Q: What is the target, and where does the binder sit on it?

A: It is a winged helix-turn-helix domain-containing protein from Eubacteriales, and the binder, a nanobody, is modelled against a mostly helical patch. All structures and binding changes here are computed predictions, unconfirmed by measurement.

Q: The target sequence is: MDKLDYAILNVLQENQCFRKIQAITRNDIMNVLEIKKVTLHRRVNQLVLSGYIAKGLHEGREHTYYITDIGLKLLEEELG

The starting nanobody is: QVQLQESGGGLVQAGGSLRLSCAASGNIGSIDVAGWYRQAPGKEREFVAGIVDGGTTYADSVKGRFTISRDNAKNTVYLQMNSLKPEDTAVYYCAAPFYGDYDIYWGQGTQVTVSS

Here is the predicted structure of the unmutated complex.
């Protein structure tokens, strides 16, 4: 976990993306963080595979993401 | 095309053990990041375990009983499942991204059935 990974988790927490219906797209995350799409795409996949974030409901053809309880626990440990 | 091949599923009595394997095939490179998910009948697919850069993450329901590992020489990811319970019954899927791919590749799944 590096600074970018925590930043992605923080965006989801601060935007209250805790459930499938509250999930936001990769583009939404990219716009908040102002980072390159390729960099974000790779990190989102890593966070999904680690169980820190999960896929929500589709927005058209786009996947959406929300932070899981495992991801929230990780943020609490980093802040605490 | 990228293919992930799960193996090692089957029928086992409660308290038993199984070792699942996930091998990547095709011209795709190494599995550096991988995860195991499972789906029981009538339920959504749920996270089981993940491995990223040597770090491991587990769902609370399997922590202490399941171990994810990787063998770089064989380009294979394993899930060692100990102290199996009937509630572990599910189709188990491995998943991995490849070559900076924008998508995660999923295997076809392997059935694990734990009888009481």
């Amino acid at each position: 976990m590096d600074k970018l990974d925590y930043a992605i988790l923080n965006v989801l927490q601060e935007n209250q993306c805790f459930r499938k219906i509250q999930a936001i797209t990769r583009n939404d995350i990219m716009n908040v963080l102002e980072i390159k799409k390729v960099t974000l795409h790779r990190r989102v996949n890593q966070l999904v595979l680690s169980g820190y974030i999960a896929k929500g409901l589709h927005e058209g053809r786009e996947h959406t993401y929300y932070i899981t309880d495992i991801g929230l626990k990780l943020l609490e440990e980093e802040l605490g | 095309q990228v293919q992930l091949q799960e193996s090692g599923g089957g029928l086992v009595q409660a308290g038993g053990s199984l070792r699942l394997s996930c091998a990547a095939s095709g011209n795709i490179g190494s599995i550096d990041v991988a995860g195991w998910y499972r789906q029981a009948p009538g339920k959504e697919r749920e996270f089981v375990a993940g491995i990223v850069d040597g770090g491991t993450t587990y769902a609370d329901s399997v922590k202490g009983r399941f171990t994810i590992s990787r063998d770089n020489a064989k380009n294979t990811v394993y899930l060692q499942m100990n102290s199996l319970k009937p509630e572990d019954t599910a189709v188990y899927y491995c998943a991995a991204p490849f070559y900076g791919d924008y998508d995660i590749y999923w295997g076809q799944g392997t059935q694990v059935t734990v009888s009481s």

Numbering each chain sequentially, what touches what?

A: The binder's V33 in CDR1, T57 in CDR2, and P97 and I104 in CDR3 lie along the target's N45 to S50 stretch. In the binder's framework, Y37 hydrogen-bonds to the backbone of target V48, F47 covers target S50, G51 and I70, and E44 forms a salt bridge with target K20.

Q: Each mutant is compared with the parent sequence, the best design so far. In CDR2, V52 only grazes target Q46 and S50. Rate V52F as positive, negative or null for affinity.

A: Null, most likely. The ring reaches target S50 and Y52, while binder Y102 loses its backbone hydrogen bond to target R26, perhaps offsetting that. The parent sequence stays.

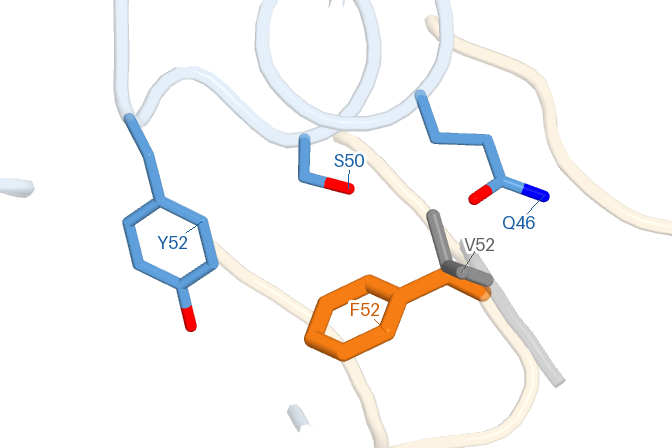
V52F beside target Q46, S50 and Y52, with the old side chain gray, the new one orange and target residues blue. Here and below, any dashes link polar atoms that lie close in one sampled model; the text counts only contacts that most of the models share.

Q: In CDR3, P97 rests on target L49, while Y102 touches target H41 besides bonding to R26. Does the P97K, Y102G mutant lose affinity?

A: Yes, the predicted loss is large, and no reliable pose emerges. A charge beside the target's leucine could be costly, as could a floppier loop.

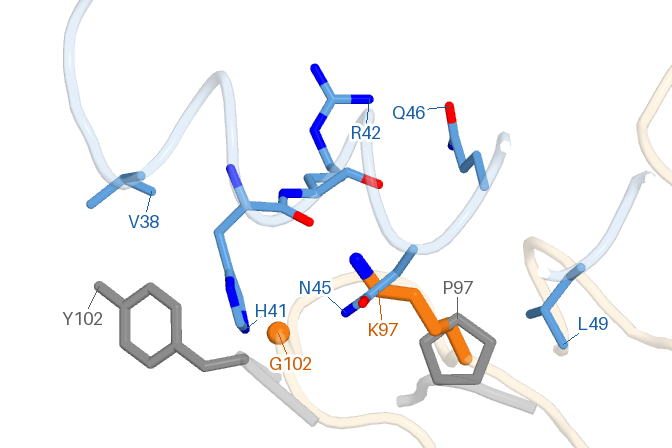
P97K and Y102G laid onto the parent's pose, with target V38, H41, R42, N45, Q46 and L49.

Q: With P97L and Y102L at those same positions, does the binder become less sticky?

A: No, it is predicted to be stickier, and both mutations enter the parent sequence. L97 lies against target R42, N45 and Q46. L102 meets target V38 and R42, and its backbone bonds to N45. Binder D32 and F98 gain polar contacts, while T57 leaves target S50. The leucines may seat the loop better, though their contributions cannot be separated.

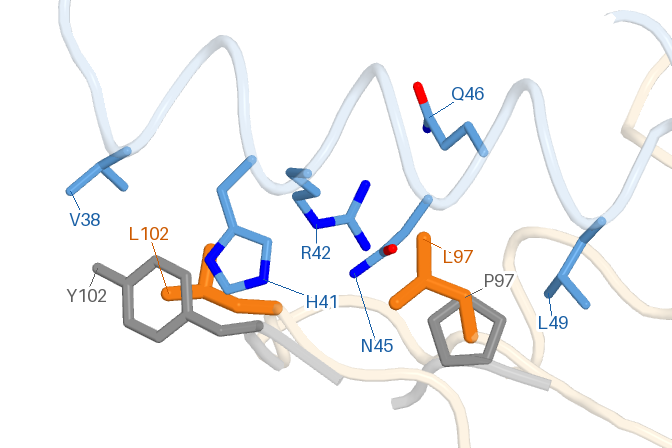
P97L and Y102L, with the old binder laid onto the new pose, near target V38, H41, R42, N45, Q46 and L49.

Q: D32 in CDR1 now has a salt bridge to target R42 and a hydrogen bond to Q46; G55 in CDR2 has no stable contact. Which way do D32W and G55K shift affinity?

A: Upward, by prediction, and both are carried forward. W32 lies against target R42 and Q46, although binder L97 and F98 lose their R42 contacts. A broad ring may suit those long side chains. K55 finds no steady partner, but could still contribute.

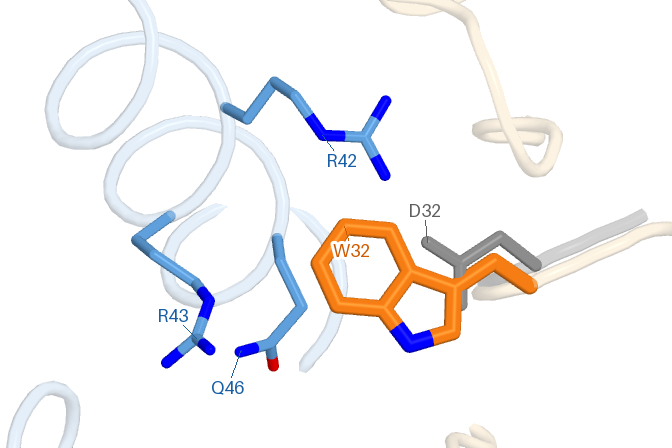
D32W beside target R42, R43 and Q46.

Q: Binder V52 still only grazes target Q46 and S50. Could V52F cost this parent sequence some grip?

A: No, the modelled grip tightens, and F52 is kept. Its ring now settles on target Q46. The same mutation is neutral in the starting design, so its value seems to depend on the intervening changes.

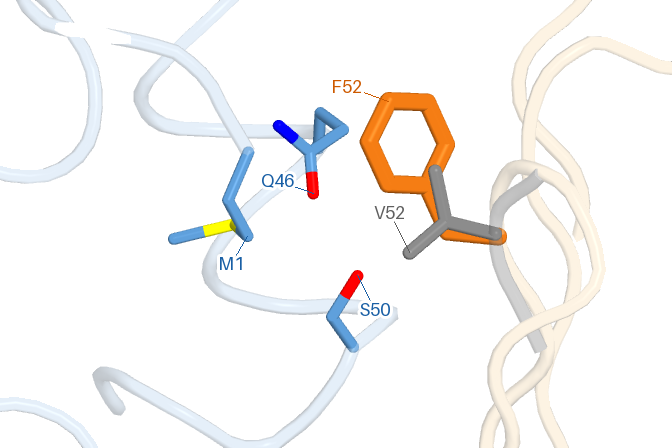
V52F beside target M1, Q46 and S50.

Q: T57 in CDR2 now hydrogen-bonds to the target's S50 backbone and touches target Y52. How does T57S rate for affinity?

A: Null, most likely, and it is not adopted. Serine keeps both contacts, suggesting that threonine's methyl group adds little.

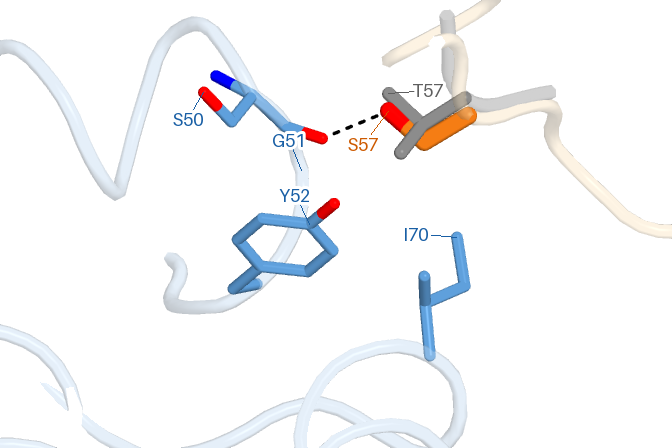
T57S beside target S50, G51, Y52 and I70.

Q: Neighbouring Y58 just brushes target I70. Does a mutant combining T57S and Y58F lose affinity?

A: No, predicted affinity is preserved, as are the contacts. The tyrosine hydroxyl looks dispensable, and the parent sequence stands.

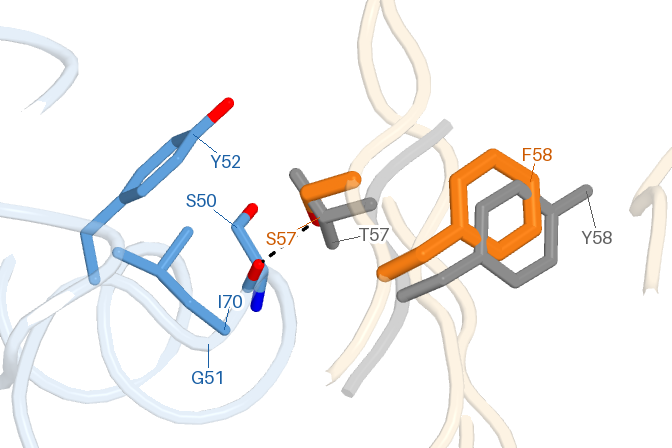
T57S and Y58F with target S50, G51, Y52 and I70.

Q: Binder F52 rests on target Q46, and D103 in CDR3 hydrogen-bonds to target H41. Do F52Q and D103Q make the binder less sticky?

A: Yes, less sticky in the prediction. Q52 hydrogen-bonds to target Q46 and S50, but Q103 loses hold of H41, and binder K63 approaches the like-charged target K73. The missing ring, the lost bond or repulsion could each matter.

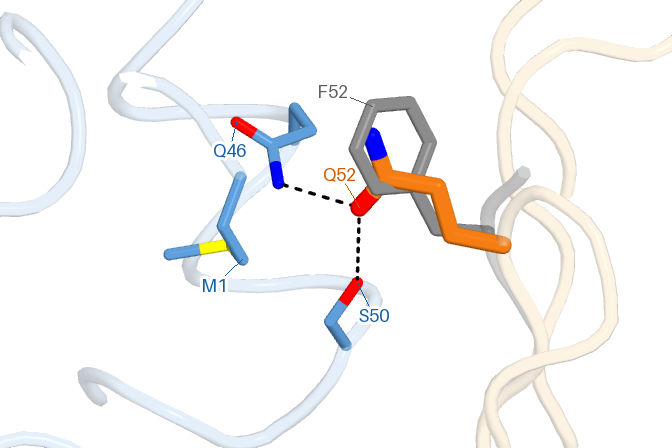
F52Q beside target M1, Q46 and S50.

Q: In CDR2, D53 has no lasting contact and Y58 skims target I70. Predict how D53G with Y58F shifts affinity.

A: In neither direction; affinity is likely unchanged, and neither is kept. Both positions remain peripheral, which probably explains the tolerance.

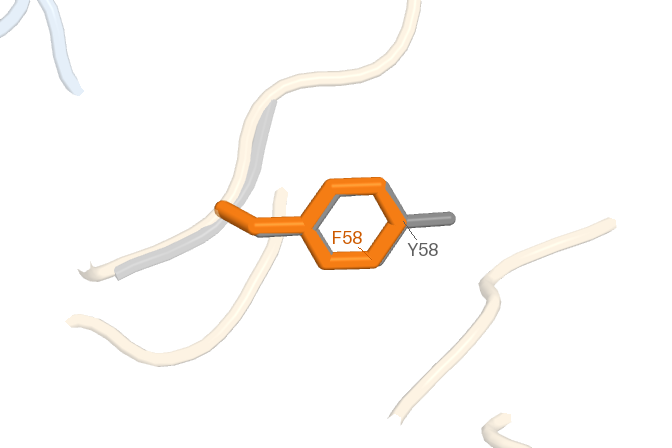
Y58F, with no target residue close enough to be drawn.

Q: Binder V33 sits against target Q46 and L49, and F52 also against Q46. Could V33L with F52N cost some grip?

A: Yes, the computed grip loosens greatly. L33 keeps valine's partners, but N52 hardly reaches target Q46 or S50. Binder E44 gains packing against target K20. Losing the ring plausibly hurts, though leucine may also fit less well.

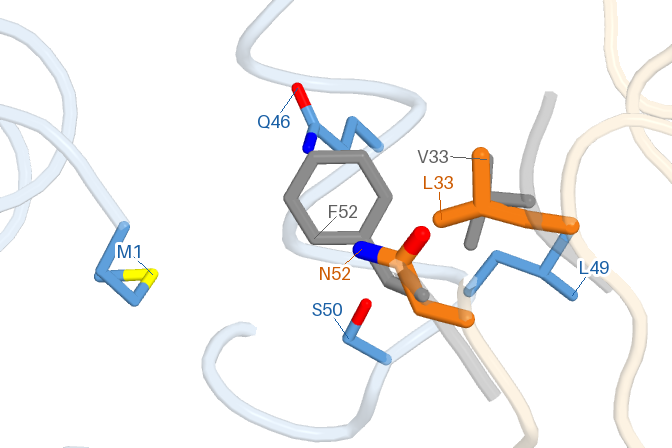
V33L and F52N with target M1, Q46, L49 and S50.

Q: G35 in CDR1 grazes target L49, and I104 in CDR3 leans on target N45 and L49. Rate G35N with I104F.

A: Strongly negative for affinity, most likely. There is no dependable pose to inspect, but two larger residues might crowd the target's L49.

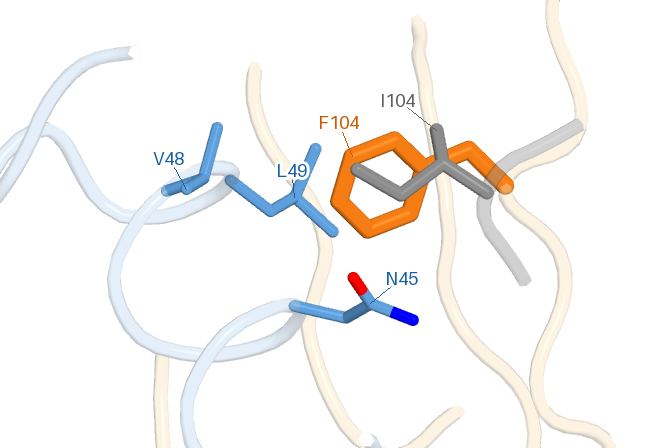
I104F beside target N45, V48 and L49.

Q: In CDR3, A95 scarcely meets target L49, and Y99 scarcely meets target R42. Does the A95V, Y99V mutant lose affinity?

A: Yes, a loss is predicted. Binder V95 and L97 both gain contact with target L49, but V99 has no steady partner, and binder D103 loses its bond to target H41. The added bulk may displace the loop.

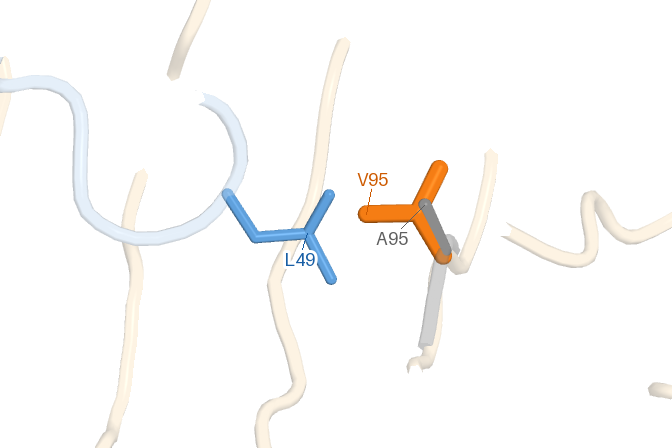
A95V beside target L49.

Q: With Y99D alone, at that marginal contact with target R42, is the binder less sticky?

A: No, it is expected to be about equally sticky, so Y99 stays. Despite its opposite charge, aspartate hardly reaches the arginine and forms no salt bridge.

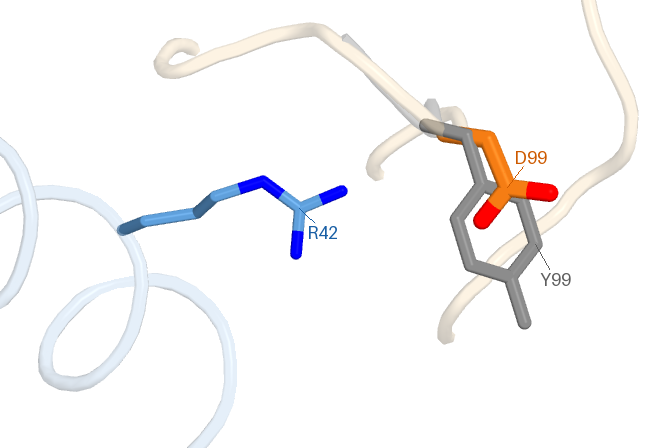
Y99D beside target R42.

Q: Binder F52 covers target Q46, while T57 holds target S50 and Y52. Where do F52H and T57G move affinity?

A: Sharply downward, by prediction. H52 still touches target Q46 and adds a hydrogen bond, but G57 loses both contacts. Since serine is tolerated there, the missing hydroxyl is a reasonable suspect, though histidine may share the blame.

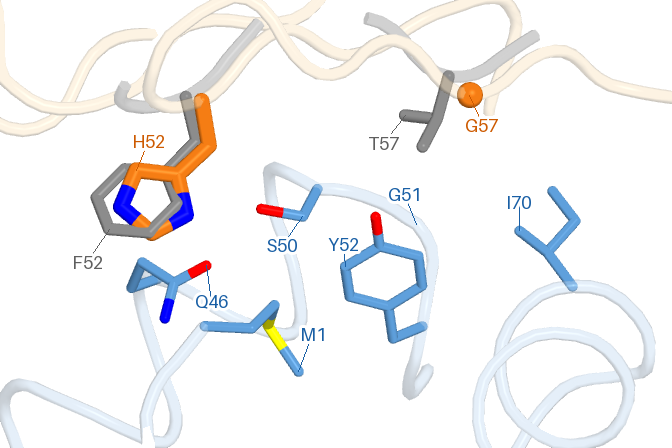
F52H and T57G with target M1, Q46, S50, G51, Y52 and I70.

Q: Binder V33 contacts target Q46 and L49, and binder L97 contacts target N45 and Q46. Could V33K with L97S weaken the grip?

A: Yes, the predicted grip is far looser, with no trustworthy pose. Burying a charge and shrinking a hydrophobic side chain could both disrupt the central packing.

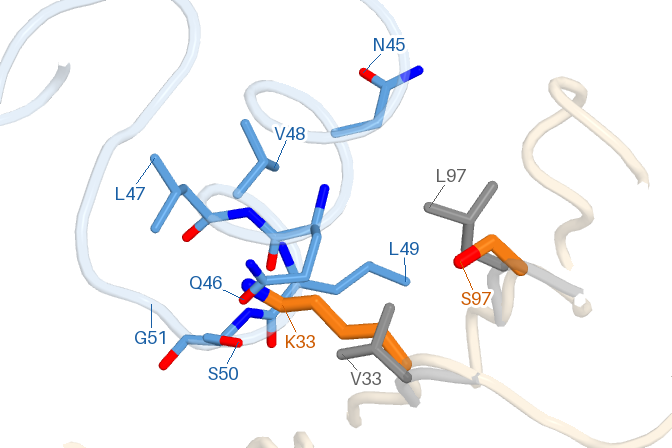
V33K and L97S laid onto the parent's pose, with target residues N45 through G51.

Q: Binder L97 and I104 share target N45, and touch Q46 and L49 respectively. Rate L97I with I104F.

A: Negative for affinity, most likely. I97 trades target Q46 for L49, F104 adds target V48, and binder D103 gains a hydrogen bond to target N45. These contacts do not readily explain the decline.

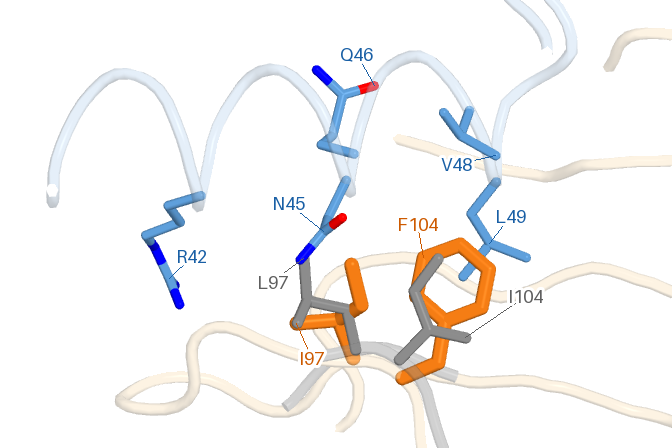
L97I and I104F with target R42, N45, Q46, V48 and L49.

Q: Binder Y58 lies at the edge of target I70. Does Y58F alone lose affinity?

A: No, computed affinity holds, and the parent sequence is unchanged. F58 makes the same glancing contact, again suggesting that the hydroxyl does little.

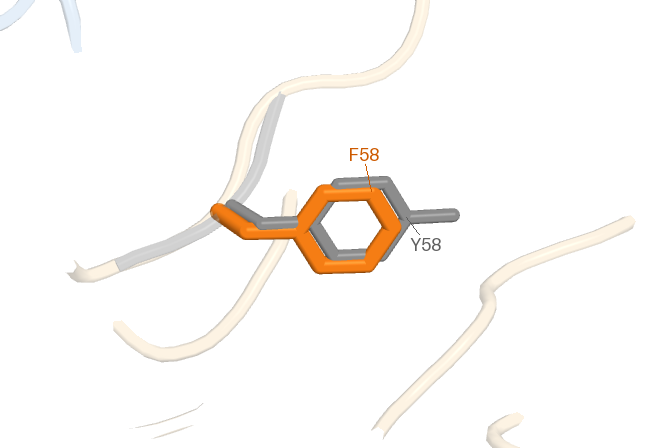
Y58F, with no target residue near enough to show.

Q: Which design is best overall?

A: The one carrying D32W, V52F, G55K, P97L and Y102L. It is predicted to bind far better than the start, with a confidently modelled interface.

Its sequence is: QVQLQESGGGLVQAGGSLRLSCAASGNIGSIWVAGWYRQAPGKEREFVAGIFDGKTTYADSVKGRFTISRDNAKNTVYLQMNSLKPEDTAVYYCAALFYGDLDIYWGQGTQVTVSS

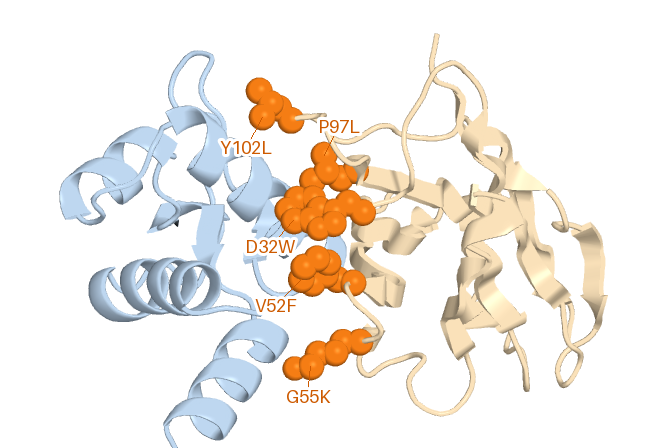
The final complex, with the target pale blue, the binder pale orange and side chains that differ from the start as orange spheres.

Q: What does this target want from a binder?

A: The predictions favor hydrophobic coverage of the target helix from V38 to L49. On the binder, that means aromatic W32 and F52 against target Q46, and aliphatic V33, L97, L102 and I104 alongside. Only F52's benefit is isolated, and it depends on the surrounding sequence.

They also favor keeping the polar anchors: a hydroxyl at binder position 57 for the target's S50 backbone, and D103 for target H41. Framework Y37 and F47 add contacts, as do salt bridges from E44 and D60 to target K20 and K73, though no mutant probes these four.

Binder positions 53, 58 and 99 tolerate some change. The things to avoid, all inferred from paired mutations, are lysine at 33 or 97, polar replacements for F52, glycine at 57 or 102, and extra bulk around the target's L49.